# Mutating a nanobody against an HTH cro/C1-type domain protein

The target was an HTH cro/C1-type (helix-turn-helix) domain-containing protein from Gammaproteobacteria, possibly represented here by a single domain.

Target sequence: MLNKRFSERLNKELDNIGVPEATAERIEILSKLIKIPKFKAEALLNGITSPDEAVLKTLAQELEVNADWLIGKSDSKSGAH

The site combined a hydrophobic patch with polar groups on neighbouring helices and loops. The binder was a nanobody (VHH).

Starting sequence: QVQLVESGGGMVQPGGSLRLSCAASGFLVSDHRMSWVRRAPGKGPEWVSVILALSDFTSYADSVEGRFTISRDNAKNTLYLQMNSLKPEDTALYYCARGMGRGRNLGSGYWGQGTQVTVSS

Backbone model:
């Protein structure tokens, strides 16, 4: 449940910054963006896994959203502004 | 306070180049997602490009991909947009923005006044 909400929010925020929708490109870009192997980036994008604390902090900062919102623990996107 | 001041616009012939600058004060451009947005005559705002704070990931609207390059100089606290192979449809008022993305962004007070780019024969 949290992994699915996380992946939905992650994919929408990646769309918002212009990351291509093509699966292979998105995986490669995310892998480079947060400095993790492609197979881990793919798992995050597909809702199979949750990010660790360091990855979550990086994503929240780069996407300028609240970390608890991004991981699906909160319905409030506060700090998005 | 946060201020963004765009410059470098002007008139140019099709195929020409311009380099826009955005001087930031009140924050460090290295700490934030920074964007260029443009508004053509009679049209709403169109996202042009973004650069992310940590990864230096850049992204561009399809209409400018391959022709425009976003960059920043952290020492000068300045954002740039290098515009090559300019076309008449690039004619617009160009704004520097903090934290804006591709989707709608309703925030105000994080935009500059804009710099006019006119591409015509």
């Amino acid at each position: 449940m949290l992994n699915k909400r996380f992946s939905e929010r992650l994919n929408k925020e990646l769309d918002n910054i212009g990351v291509p929708e093509a699966t292979a490109e998105r995986i490669e870009i995310l892998s480079k963006l947060i400095k993790i192997p492609k197979f881990k980036a793919e798992a995050l994008l597909n809702g199979i896994t949750s990010p660790d604390e360091a990855v979550l902090k990086t994503l929240a900062q780069e996407l300028e959203v609240n970390a608890d919102w991004l991981i699906g623990k909160s319905d409030s996107k506060s700090g998005a502004h | 306070q946060v201020q963004l001041v765009e410059s470098g616009g002007g008139m140019v012939q099709p195929g020409g180049s311009l380099r826009l600058s955005c001087a930031a004060s009140g924050f460090l451009v290295s700490d934030h997602r920074m964007s260029w947005v443009r508004r053509a005559p009679g049209k709403g705002p169109e996202w042009v490009s973004v650069i992310l704070a940590l990864s230096d990931f850049t992204s561009y609207a399809d209409s400018v991909e391959g022709r425009f390059t976003i960059s920043r100089d952290n020492a000068k606290n300045t954002l740039y947009l290098q515009m090559n192979s300019l076309k008449p449809e690039d004619t617009a008022l160009y704004y520097c923005a903090r934290g804006m993305g591709r989707g709608r962004n309703l925030g105000s007070g994080y935009w500059g006044q804009g710099t006019q780019v006119t591409v015509s024969s």

Numbering runs sequentially along each chain and follows no antibody scheme. All structures and binding outcomes described here came from computation, not from measurement.

Initially, the binder's CDR2 residues Val50, Leu52 and Phe57 covered the patch formed by target Ile17, Val19, Ile29 and Leu33, while binder residues 53 to 55 hydrogen-bonded to target Glu62. Arg33 in CDR1 reached target Leu63 and Glu64, and Arg102 in CDR3 met target Asn16. Each design was made from, and compared with, the best so far, called the parent sequence.

## Design 1: p.Arg33Lys + p.Leu52Ser

With p.Arg33Lys + p.Leu52Ser, predicted affinity was far lower, and the parent sequence stayed. Binder Arg33 had touched target Ile17 and hydrogen-bonded to Leu63 and Glu64, while binder Leu52 had rested against target Ile17, Leu33 and Glu62. The variant could not be placed reliably. A small, polar serine might leave the patch uncovered, but this pair did not separate the two effects.

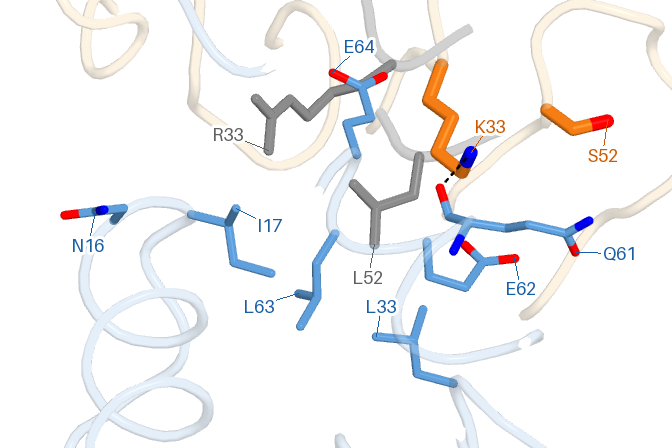
The p.Arg33Lys + p.Leu52Ser mutations near target Ile17, Leu33 and Glu64, with old side chains gray, new ones orange and target residues blue. In every panel, a dashed line is a polar contact in that particular model; the description keeps to bonds found in a majority of the models.

## Design 2: p.Leu28Thr

The p.Leu28Thr mutation left predicted affinity about the same and was not kept. Neither side chain at this CDR1 position made steady contact with the target.

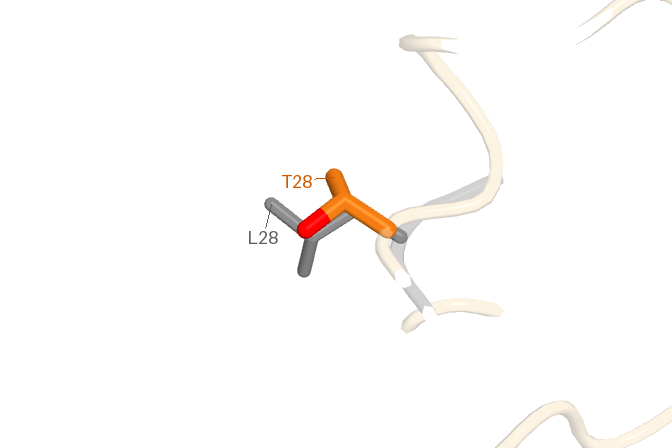
The p.Leu28Thr mutation, with no target residue close enough to draw.

## Design 3: p.Leu52Phe + p.Leu54Asp + p.Phe57Met

Predicted affinity was lower for p.Leu52Phe + p.Leu54Asp + p.Phe57Met, which was discarded. Binder Leu52 and Phe57 had covered the hydrophobic patch, and Leu54 had lain against target Gln61 and Glu62. No dependable binding geometry emerged. Aspartate might repel that glutamate, and the other mutations might fit the patch poorly.

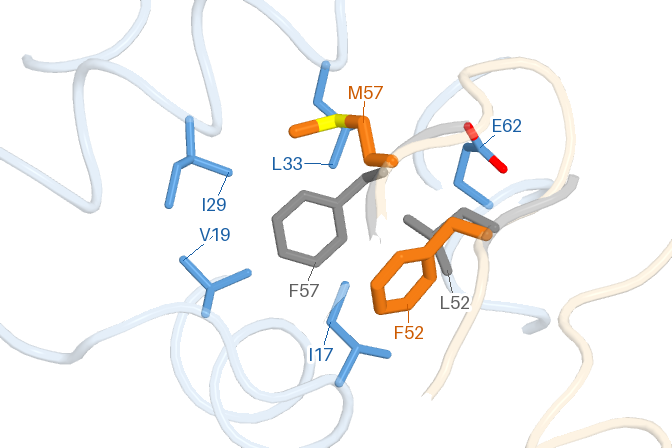
The p.Leu52Phe + p.Phe57Met mutations laid onto the parent pose, near target Ile17, Val19, Ile29 and Leu33.

## Design 4: p.Leu54Val + p.Phe57Leu

Combining p.Leu54Val + p.Phe57Leu gave much lower predicted affinity, so neither was kept. The variant's placement was uncertain. Both replacements were hydrophobic but smaller, so position 54 may have lost reach toward target Gln61 and Glu62, and position 57 toward target Ile17, Val19 and Ile29.

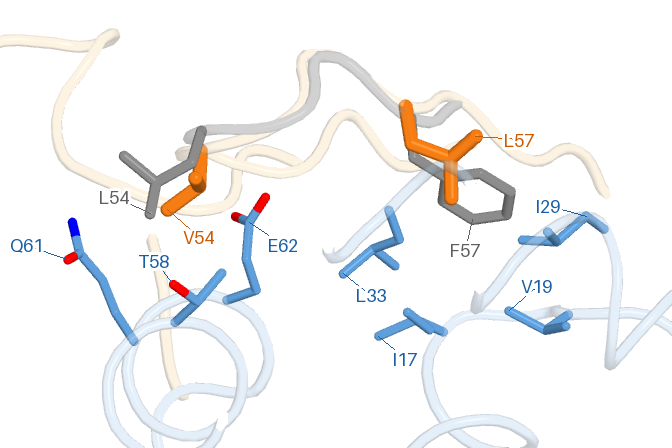
The p.Leu54Val + p.Phe57Leu mutations laid onto the parent pose, near target Val19, Ile29, Gln61 and Glu62.

## Design 5: p.Phe57Tyr + p.Gly103Tyr

With p.Phe57Tyr + p.Gly103Tyr, predicted affinity was higher, and this became the parent sequence. Binder Tyr57 still met target Val19 and Ile29, and exchanged Ile17 for Leu33. Binder Gly103 had only grazed target Asn16, whereas Tyr103 lay against Asp15 and Asn16 and hydrogen-bonded to the latter through its own backbone. The added CDR3 surface plausibly helped, although neither mutation was tested alone.

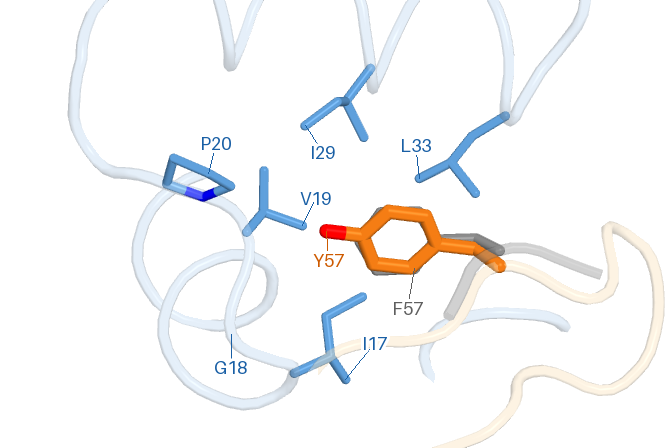
The p.Phe57Tyr mutation beside target Ile17, Val19, Ile29 and Leu33.

## Design 6: p.Arg33Met + p.Leu54Tyr

The pair p.Arg33Met + p.Leu54Tyr had far lower predicted affinity and was dropped. The complex could not be modelled with confidence. Methionine cannot donate the hydrogen bond that binder Arg33 gave to the backbone of target Leu63, and tyrosine might crowd target Gln61 and Glu62 where leucine had fitted. Either could have contributed.

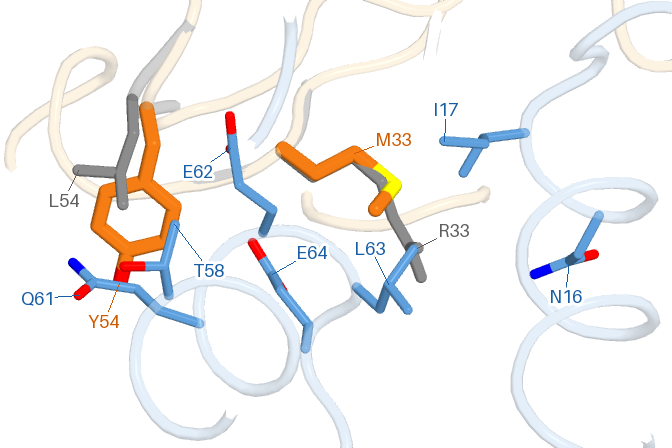
The p.Arg33Met + p.Leu54Tyr mutations laid onto the parent pose, near target Gln61, Glu62, Leu63 and Glu64.

## Design 7: p.Arg104Ser + p.Leu106Tyr

For p.Arg104Ser + p.Leu106Tyr, predicted affinity was higher, and both were carried forward. Binder Arg104 had pressed against target Lys77, bringing two positive charges together, whereas Ser104 merely brushed target Asn16. Position 106 had no steady contact before or after. Relief of repulsion was a likely explanation, though it was not isolated.

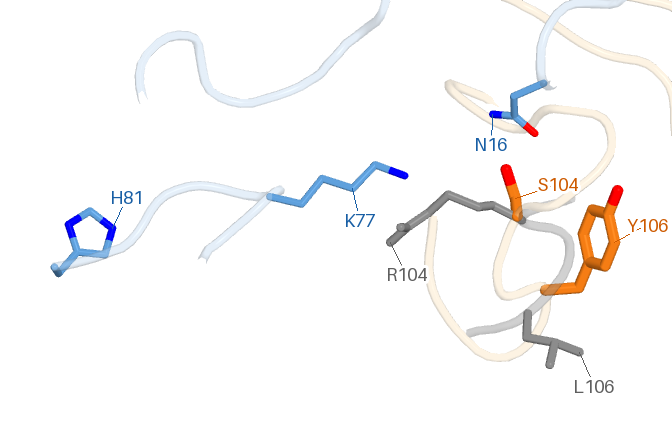
The p.Arg104Ser + p.Leu106Tyr mutations with target Asn16, Lys77 and His81.

## Design 8: p.Arg33Lys

On its own, p.Arg33Lys gave higher predicted affinity and entered the parent sequence. Lysine kept the hydrogen bonds to target Leu63 and Glu64 but gave up contact with Ile17. Neighbouring binder His32 now touched and hydrogen-bonded to target Glu64, perhaps because the slimmer lysine left room. This pointed to p.Leu52Ser as the liability in Design 1, although the backgrounds differed.

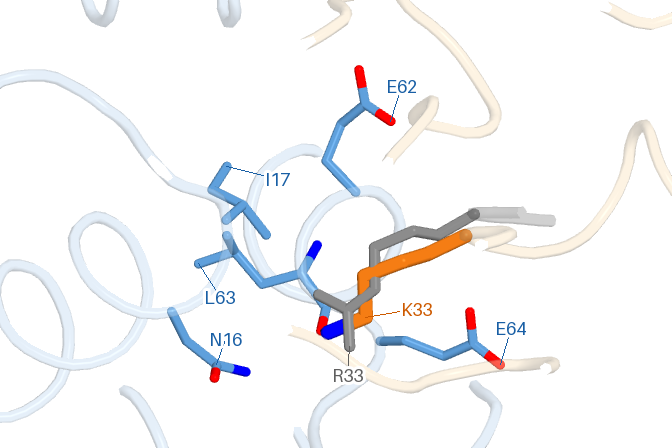
The p.Arg33Lys mutation near target Ile17, Leu63 and Glu64.

## Design 9: p.Leu52Ile + p.Tyr103Arg

After p.Leu52Ile + p.Tyr103Arg, predicted affinity was much lower, and the parent sequence stood. Binder Ile52 lost target Leu33, while binder Arg103 formed salt bridges with target Asp15 and Glu21 but no longer lay against Asn16. Elsewhere, binder Tyr57 gained target Ile17, Ala53 lost its hydrogen bond to target Glu62, and His32 lost its packing against target Glu64. Exposed salt bridges often contribute little, and these apparently could not offset the disturbed fit.

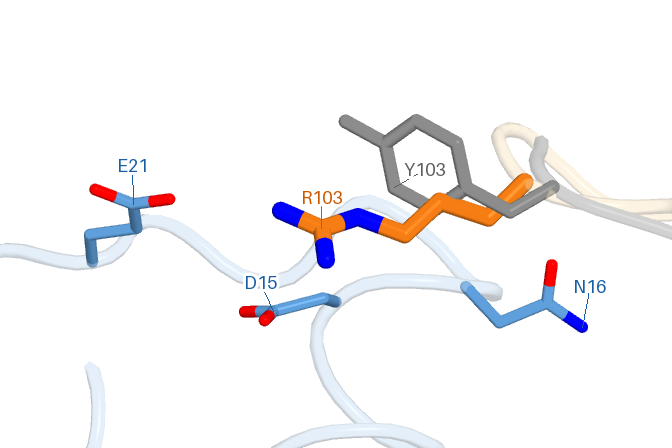
The p.Tyr103Arg mutation with target Asp15, Asn16 and Glu21.

## Design 10: p.Ala53Lys + p.Tyr57Phe + p.Arg102Gln

The combination p.Ala53Lys + p.Tyr57Phe + p.Arg102Gln was rejected with far lower predicted affinity. Binder Ala53 and Arg102 had made backbone hydrogen bonds to target Glu62 and Asn16, respectively, and binder Tyr57 had met target Val19 and Ile29. Lysine may have been too bulky at position 53, but with no trustworthy structure and three mutations, the cause remained open.

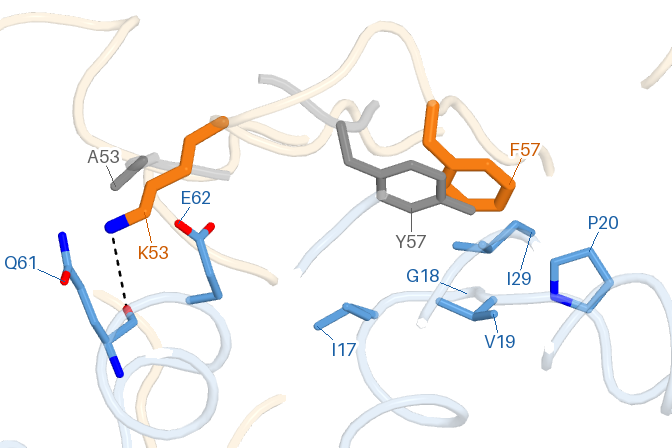
The p.Ala53Lys + p.Tyr57Phe mutations with target Val19, Ile29, Gln61 and Glu62.

## Design 11: p.Leu52Ala + p.Tyr57Phe

Introducing p.Leu52Ala + p.Tyr57Phe made predicted affinity far lower, and neither was retained. Binder Ala52 lost target Ile17 and scarcely reached Leu33 and Glu62. Binder Phe57 spanned the hydrophobic patch, and Ser104 gained hydrogen bonds to target Asn16. Because the ring remained well seated, the missing leucine was the likelier cause.

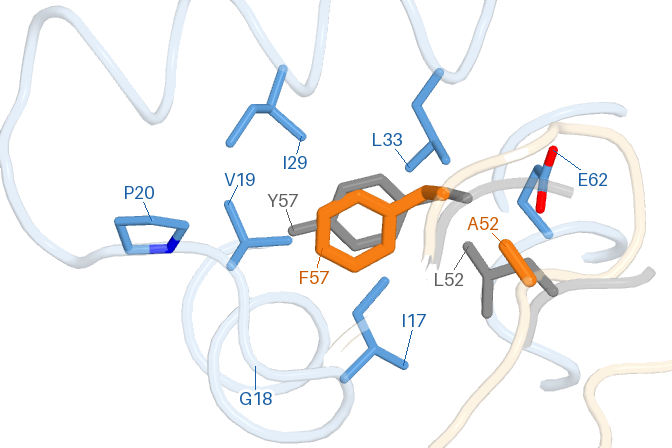
The p.Leu52Ala + p.Tyr57Phe mutations near target Ile17, Val19, Ile29, Leu33 and Glu62.

## Design 12: p.Gly107Asp

With p.Gly107Asp, predicted affinity was essentially unchanged, and the parent sequence stayed. Neither residue at this CDR3 position engaged the target steadily, so the new charge had no evident partner there.

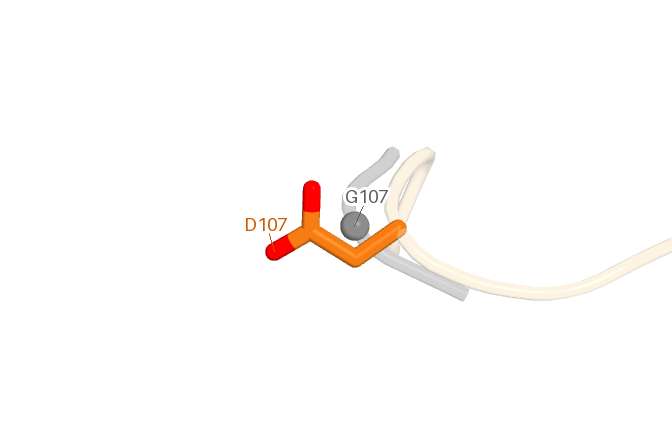
The p.Gly107Asp mutation, with no target residue near enough to show.

## Design 13: p.Ser55Asn

The single mutation p.Ser55Asn gave lower predicted affinity and was set aside. Binder Ser55 had hydrogen-bonded to target Glu62 through both backbone and side chain. Asparagine kept the backbone bond, but its side chain touched target Leu33 and bonded to that residue's backbone instead. Binder Tyr57 also gained target Ile17. The hydroxyl's bond to the charged carboxylate was apparently worth more than these additions.

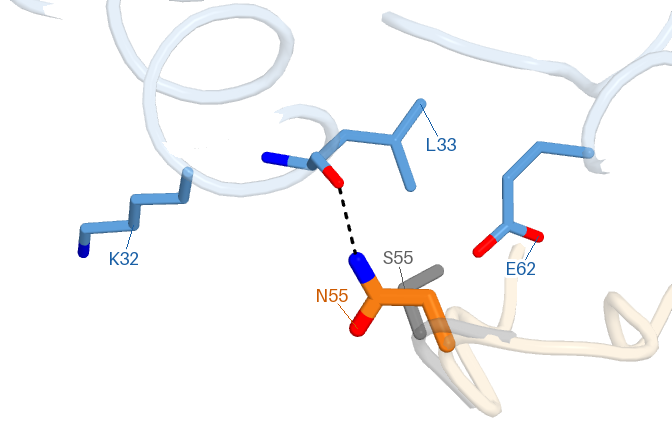
The p.Ser55Asn mutation beside target Lys32, Leu33 and Glu62.

## Design 14: p.Ala53Met + p.Arg102Trp

For p.Ala53Met + p.Arg102Trp, predicted affinity was much lower, and both were discarded. No reliable arrangement was found. The original residues had held their backbones against target Glu62 and Asn16, so bulkier side chains may have prevented that close approach at either position.

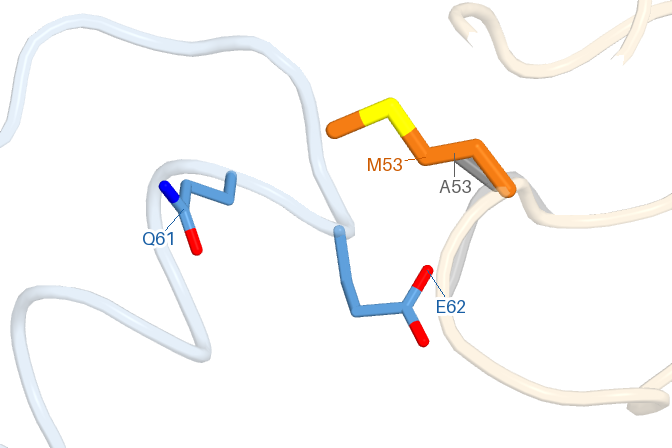
The p.Ala53Met mutation near target Gln61 and Glu62.

## Design 15: p.Ser108Glu

The p.Ser108Glu mutation made little difference to predicted affinity and was not adopted. Position 108 had no lasting target contact in either form. Binder Ser104 gained hydrogen bonds to target Asn16, showing that extra modelled bonds need not improve a design.

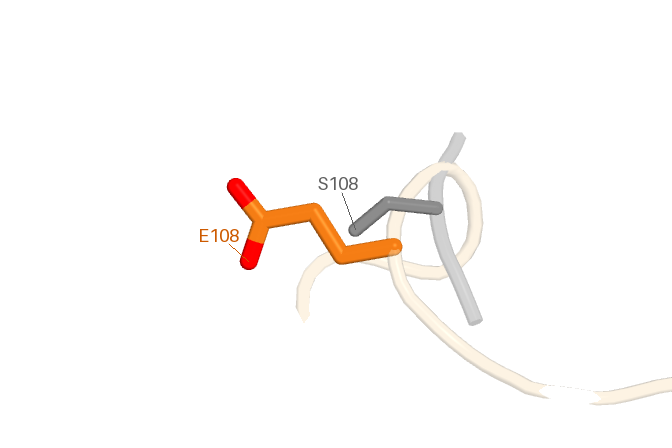
The p.Ser108Glu mutation, with no target residue within drawing range.

## Design 16: p.Leu28Thr + p.Asp56Gly + p.Met100Val

Together, p.Leu28Thr + p.Asp56Gly + p.Met100Val gave higher predicted affinity and were kept. None of these positions contacted the target steadily, before or after. Binder Ser104 gained hydrogen bonds to target Asn16, as it had without benefit in Design 15. Binder Ser59 lost its bond to target Gly18, and Tyr103 its packing against target Asn16. The contacts did not explain the gain.

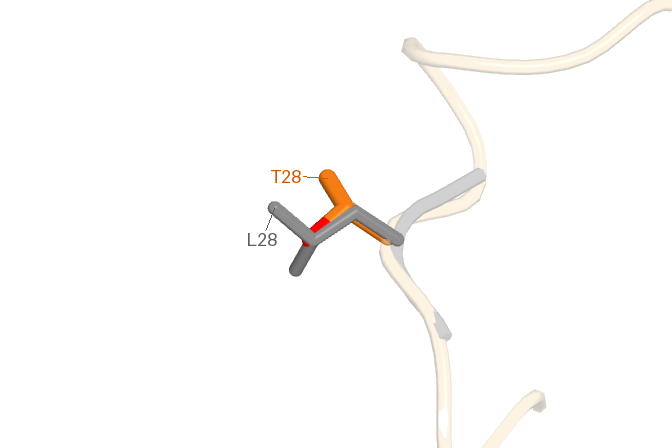
The p.Leu28Thr mutation, with no target residue close enough to appear.

## The final design

Design 16 was the best overall, with far higher predicted affinity than the start and a confidently modelled interface. It carried p.Leu28Thr + p.Arg33Lys + p.Asp56Gly + p.Phe57Tyr + p.Met100Val + p.Gly103Tyr + p.Arg104Ser + p.Leu106Tyr.

Final sequence: QVQLVESGGGMVQPGGSLRLSCAASGFTVSDHKMSWVRRAPGKGPEWVSVILALSGYTSYADSVEGRFTISRDNAKNTLYLQMNSLKPEDTALYYCARGVGRYSNYGSGYWGQGTQVTVSS

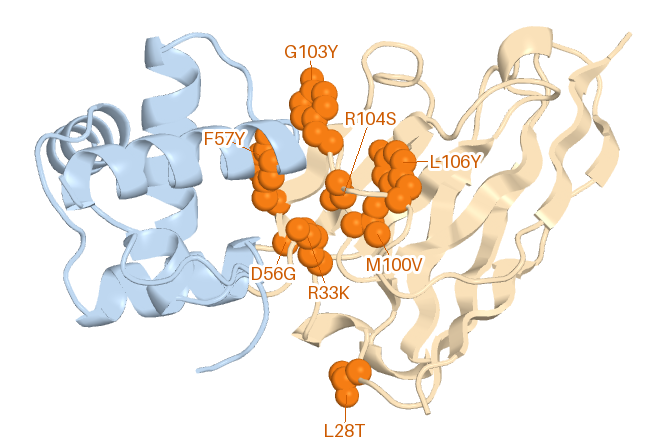
The final complex, with the target pale blue, the binder pale orange and side chains that differ from the start as orange spheres.

## What this target wants from a binder

Over the target's hydrophobic patch, the predictions favored leucine at binder position 52 and an aromatic ring at 57. Every design replacing Leu52 had lower predicted affinity, although each included other mutations. Around target Glu62, they favored binder Ala53, Leu54 and Ser55, with the most direct evidence for serine.

At target Leu63 and Glu64, the predictions preferred lysine to arginine at binder position 33, supported by His32. Near target Asp15 and Asn16, they favored a CDR3 with Arg102, Tyr103 and a small, neutral Ser104, all offering backbone hydrogen bonds.

Mostly on evidence from combined mutations, the predictions argued against shrinking the hydrophobic CDR2 side chains, enlarging binder Ala53, or placing like charges beside target Glu62 or Lys77.